Designing a nanobody against a bacterial hydrogenase maturation protease

Target, hydrogenase maturation protease: MKTIIIGLGNPILSDDSVGIKVARKIKERVKSQANISIDIIEAYAGGIRLMDELVGYDRAFIVDAMVTKDNTPGAIRSLSFSDLISTRNMVCAHDMNLPTAIEMGRMLGMRLPSEIRIWGIEAADVETFGEELTEDVAKAVPLAVERVMDELRNEGRQL

Starting nanobody, numbered sequentially along the chain: QVQLQESGGGLVQPGGSLTLSCAASGYTSNIIFIGWFRQAPGKENEGVAAILMRDGSATYADSVKGRFTISRDNAKDTVYLRMNSLKPEDTAIYYCASYAWDDDIGRLDYYWGQGTQVTVSS

Folding the sequences together gives this model.
């Protein structure tokens, strides 16, 4: 079983970098565990380009910033692939069409994951030029790392 | 119900080019993407290229990437497959299909054209 973890975002737009920072922390965490065979990457575009990164994997875990009407910076929400098909107001900031891109890739014979999990972290600021997270979003990073690692252990016991 | 009509198939020499057309008519507003598929003799049907109707984004099977281009004409609801550098392996019946919401079964599904033959031979 092959797993990819993707931190999605823009590294120079404040909280839009939160997924990238979570992926970097997970990479540090698993670096000390020589038996873990997981690919961890940063991605900067959604849709078809994000789908291309999933080719050849059985599972994909994606972490991204999100903006909702609730305006609760730092809140972490877990979505399955089926939730993305059915929802309109709880989507990650970068990829409104990932389910469609996956169907297009599958029709073209690409080997794409059967399991896709997305964690969205509510952002306070995705417009200011800078690499720093706002306070509440920064506090969410270690929590998001633990949630992704827990899911990895629970479903990837073949690690 | 969507109706799809392919045209533009034919016989071409290796290294040659063809452009296929897929004209969509009927209830086209629910189409998510239109794709081209092909079936060679003795082989399973395979996807070749697809174009998203919302923004024109396209993707391709590895076997045709760099040689084939999918595009559309919004004014006529027509999708094109420009095939360059054709190889004998590209010989197949080519089908266009739409991926669209089907009110009768309550889900997304494919609607298929009748197909057009492409033969690459010297």

All structures and binding effects here are predictions from modelled interfaces, not measurements.

1. Q: What happens with L52I in the binder's CDR2, plus D109S and Y110F in CDR3? A: Predicted binding is weaker, and the mutant cannot be placed reliably. Phenylalanine lacks the hydroxyl for Tyr110's hydrogen bond to target Glu103. That may matter, since the other two positions made little or no contact, but the replacements are not tested separately.

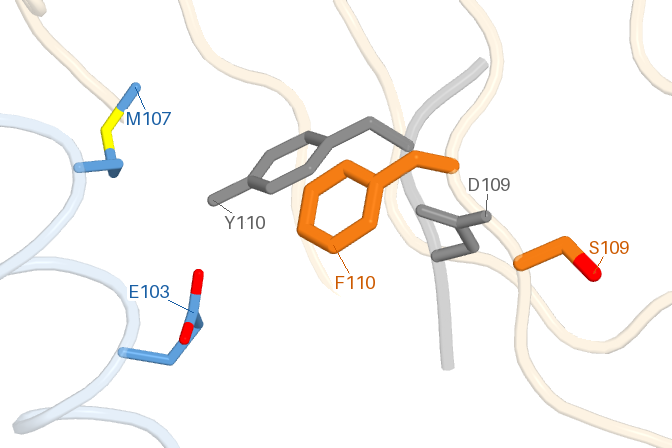
Y110F and D109S are overlaid on the earlier pose near target Glu103 and Met107, with old side chains gray, new ones orange and target residues blue. Each close-up shows one of several predicted models, with close polar atoms joined by dashes; the discussion ignores those that don't recur across predictions.

2. Q: How do L52F and S57R fare in CDR2? A: They bring a predicted loss, with no dependable pose. Binder Leu52 only grazed target Thr100 and Met104, and Ser57 grazed target Ile48. Larger side chains might crowd this mostly nonpolar patch.

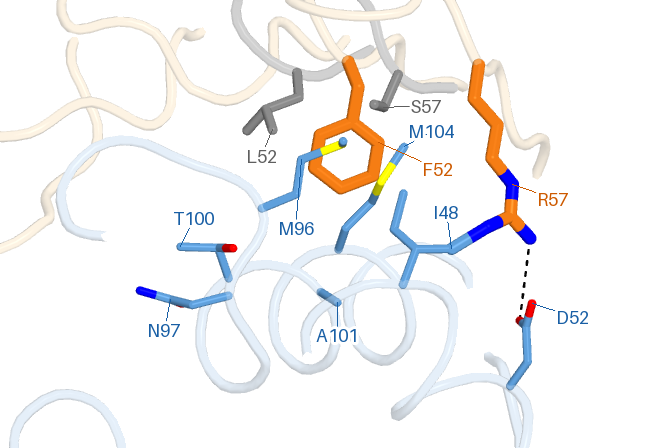
L52F and S57R are shown with target Ile48, Thr100 and Met104.

3. Q: What about I32Y in CDR1 with Y99W in CDR3? A: The predicted gain is large, and this mutant becomes the running best. Tyr32 keeps the contact with target Thr100 and adds Asn97. Where Tyr99 met only target Glu103, Trp99 also covers Ile85 and Thr100, hydrogen-bonding to the latter. Binder Arg54 gains a hydrogen bond to the target's Asp95 backbone, and binder Trp101 settles against target Ser86 and Thr87. The larger aromatics probably fill the interface better.

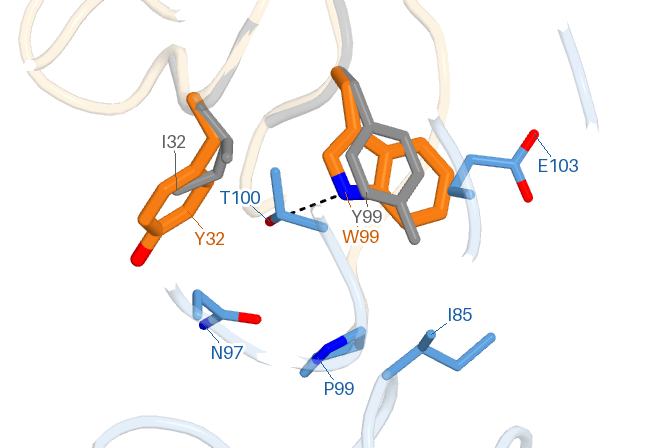
Y99W and I32Y appear in an overlay with target Ile85, Asn97, Thr100 and Glu103.

4. Q: What follows from F33M, R54Q and Y110F, one in each CDR? A: Binding is much less likely, by the model, which finds no convincing pose. Phe33 lay against target Thr100, Glu103, Met104 and Met107, while Arg54 and Tyr110 hydrogen-bonded to target Asp95 and Glu103, respectively. Any of these disturbances could be responsible.

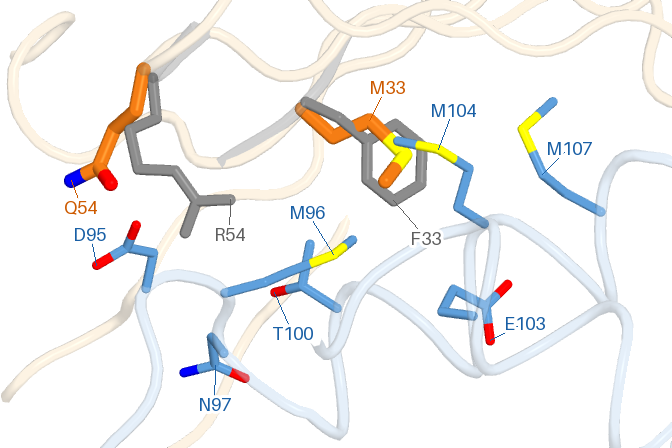
F33M and R54Q are overlaid on the earlier pose beside target Asp95, Thr100, Glu103, Met104 and Met107.

5. Q: What does L108G do in CDR3? A: It is predicted to be strongly deleterious. Binder Leu108 rested on target Ile85 and Pro99 and shared a backbone hydrogen bond with Ile85. Gly108 holds no lasting contact, the pose shifts, and binder Arg54 and Trp99 lose their hydrogen bonds. Removing the side chain probably costs a nonpolar anchor and loosens the loop.

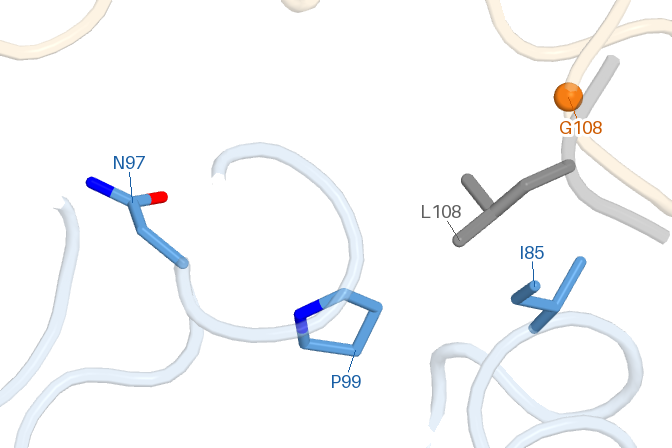
L108G is shown with target Ile85, Asn97 and Pro99.

6. Q: How does the binder respond to T59Y in CDR2 with R107H and Y110R in CDR3? A: Predicted binding is far weaker, and the placement is uncertain. Thr59 touched target Ile48 and Leu108, Arg107 touched target Ile85, and Tyr110 bonded to target Glu103. Arginine could in principle pair with that glutamate, but there is no sign of a benefit in this combination.

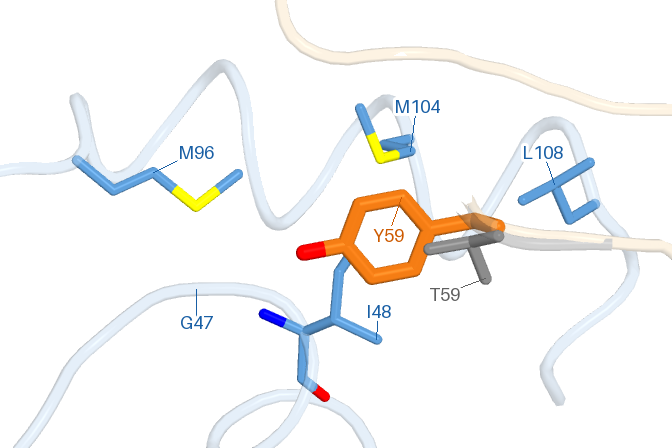
T59Y is overlaid on the earlier pose near target Ile48, Met104 and Leu108.

7. Q: And W99T alone, in CDR3? A: The result is a large predicted loss, without a trustworthy pose. Threonine can hydrogen-bond, but is probably too short to span target Ile85, Thr100 and Glu103 as the indole did.

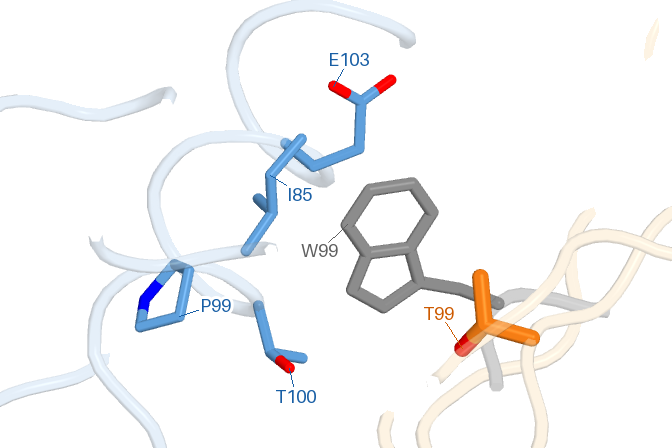
W99T is overlaid on the earlier pose with target Ile85, Thr100 and Glu103.

8. Q: What comes of L52I, S57D and T59L together in CDR2? A: They are predicted to be beneficial and are carried into the running best. Leu59 extends threonine's contacts with target Ile48 and Leu108 to Met51 and Met104, a hydrophobic helical surface that should suit leucine. Ile52 trades target Met96 for Ile48 while keeping Met104, and Asp57 only brushes the target. The gain comes despite binder Arg54 leaving target Asp95, and no single replacement can claim it.

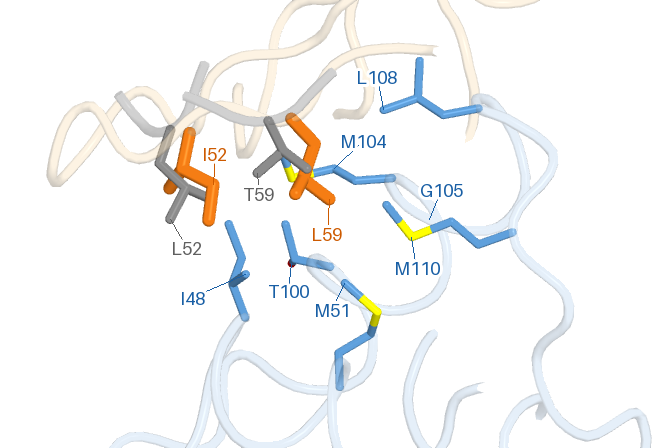
T59L and L52I are shown with target Ile48, Met51, Met104 and Leu108.

9. Q: How do Y32T and F33V in CDR1 combine with Y110W in CDR3? A: This mutant is less likely to bind, by the model. Thr32, like the tyrosine at this stage, only skims target Thr100. Trp110 preserves the hydrogen bond to target Glu103 and adds Met107. The smaller Val33 gives up both of those target residues, a plausible source of the loss.

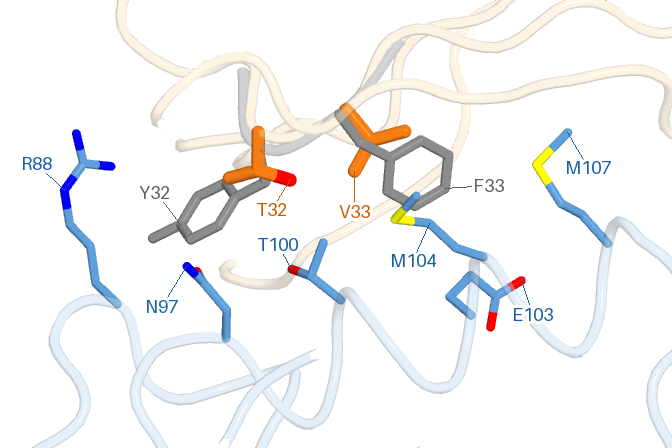
F33V and Y32T are shown with target Thr100, Glu103, Met104 and Met107.

10. Q: What is the effect of L108P in CDR3? A: Predicted binding is stronger, making this the running best. Proline has no backbone NH, and the hydrogen bond to target Ile85 disappears, as does one between binder Gly47 and target Met107. However, its ring stays against Ile85 and reaches target Met90, while binder Tyr32 gains target Met90 and Thr100. Set beside glycine, this suggests that nonpolar contact and perhaps loop stiffness matter more than the backbone bond.

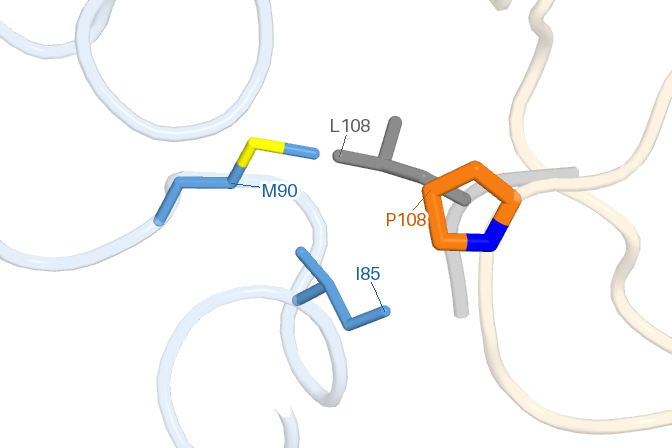
L108P is shown with target Ile85 and Met90.

11. Q: Where does L59P in CDR2 with D103T in CDR3 lead? A: To a predicted loss. Pro59 keeps most of leucine's partners but misses target Met110, and may strain the backbone. Thr103 cannot form aspartate's salt bridge with target Arg88, and binder Asn30 and Tyr32 also lose their hydrogen bonds to that residue.

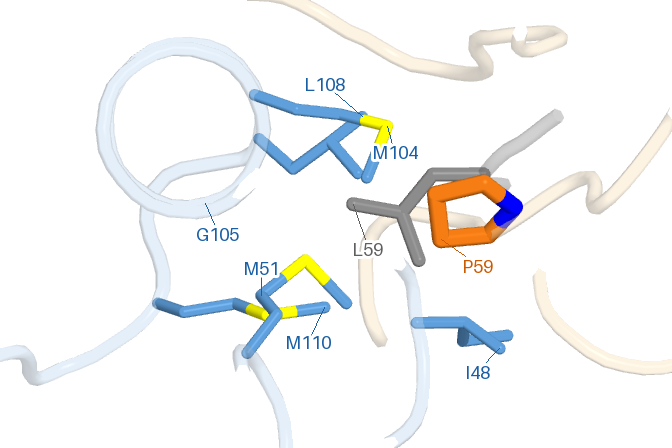
L59P is shown with target Ile48, Met51, Met104, Leu108 and Met110.

12. Q: What about F33W, L59W and D103R, across the three CDRs? A: They are predicted to be highly deleterious. Trp59 retains only target Leu108 and Met110, suggesting it is too bulky for leucine's site, and Trp33 loses target Glu103. Arg103 brings a like charge in place of the salt bridge to target Arg88, which also loses its bonds to binder Asn30 and Tyr32.

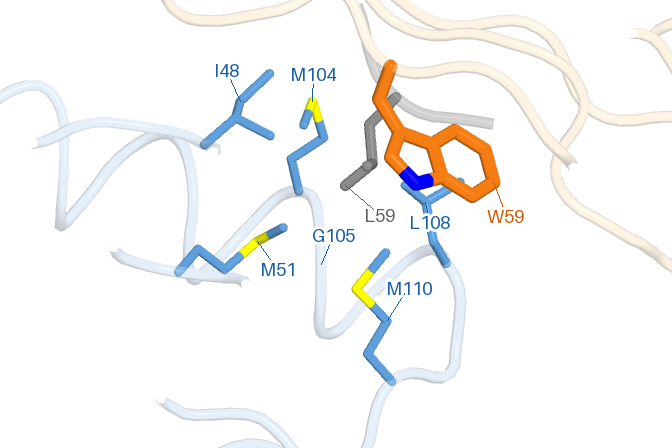
L59W is shown with target Ile48, Met51, Met104, Leu108 and Met110.

13. Q: What does D103S do by itself in CDR3? A: It is predicted to be about neutral, so the running best keeps aspartate. The salt bridge to target Arg88 vanishes and serine finds no steady partner. The bridge therefore seems to add little, and its removal alone is unlikely to explain the previous two losses.

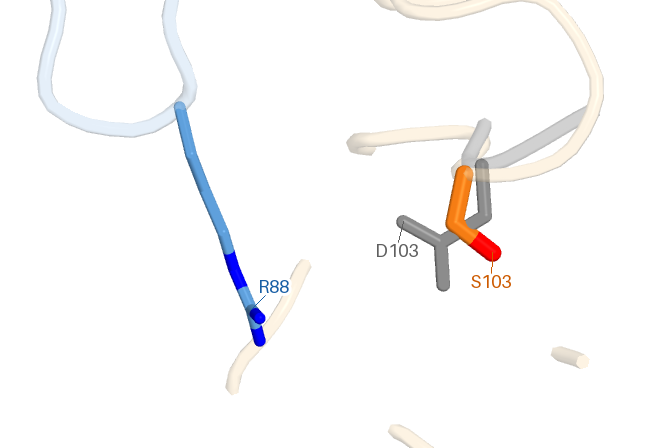
D103S is shown with target Arg88.

14. Q: How does CDR1 take N30P, F33Y and G35E? A: Predicted binding is weaker. Pro30 forfeits asparagine's hydrogen bond to target Arg88, and both Tyr33 and binder Ala50 lose target Met107. Glu35 brings a charge near that methionine while hardly touching it. Added polarity may suit this nonpolar spot poorly.

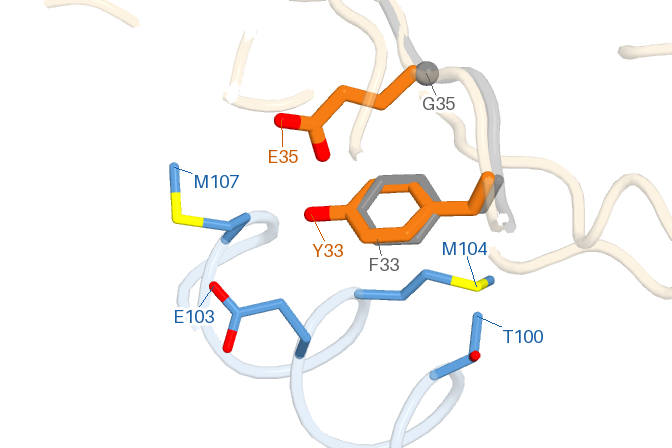
F33Y and G35E are shown with target Thr100, Glu103, Met104 and Met107.

15. Q: What happens with Y32D in CDR1? A: There is a large predicted loss. Tyr32 hydrogen-bonded to the backbone of target Arg88 and lay against Met90 and Thr100. Asp32 swaps all this for a salt bridge to Arg88, while binder Asn30 loses its bond there and binder Trp99 leaves Met90. The charge pair apparently cannot make up for the ring and the contacts around it.

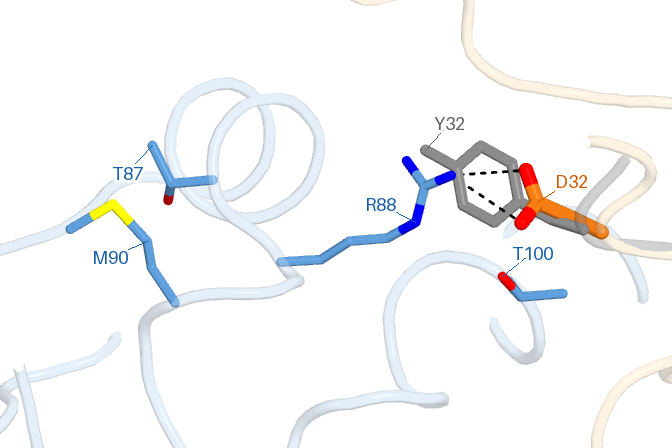
Y32D is shown with target Arg88, Met90 and Thr100.

The overall best is mutant 10, carrying I32Y, L52I, S57D, T59L, Y99W and L108P. Its interface is modelled with confidence, and its predicted binding is far stronger than the starting nanobody's.

Final sequence: QVQLQESGGGLVQPGGSLTLSCAASGYTSNIYFIGWFRQAPGKENEGVAAIIMRDGDALYADSVKGRFTISRDNAKDTVYLRMNSLKPEDTAIYYCASWAWDDDIGRPDYYWGQGTQVTVSS

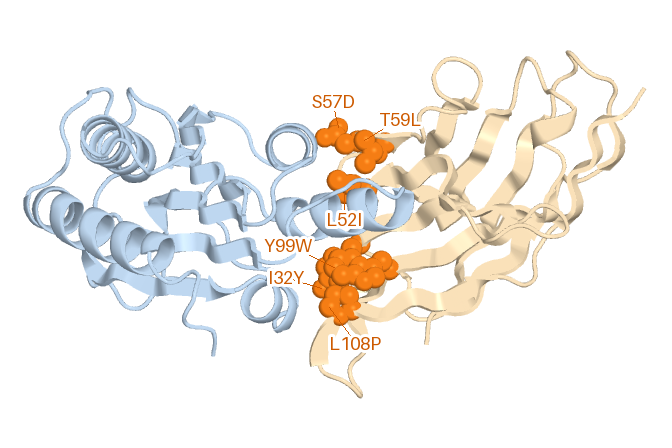
The whole final complex shows the target in pale blue, the binder in pale orange and side chains that differ from the start as orange spheres.

For this target, the predictions favor close nonpolar coverage supported by hydrogen bonds. Single replacements give the clearest evidence, all around target Ile85, Met90 and Thr100: a large aromatic at binder position 99, tyrosine over aspartate at 32, and proline over leucine or glycine at 108.

Combined replacements suggest, less firmly, aliphatic Ile52 and Leu59 for the target's hydrophobic patch around Ile48 and Met104, Phe33 for the helix running from target Thr100 to Met107, and a donor such as Tyr110 for target Glu103. At the target's Arg88 loop, binder Asn30 and Tyr32 supply hydrogen bonds, while Asp103's salt bridge appears dispensable.

The predictions argue against shrinking binder position 99, putting glycine at 108, or trading aromatic contact for a charge pair at 32. Bulky aromatics at 52 or 59 also look unpromising, though they were tried only alongside other replacements.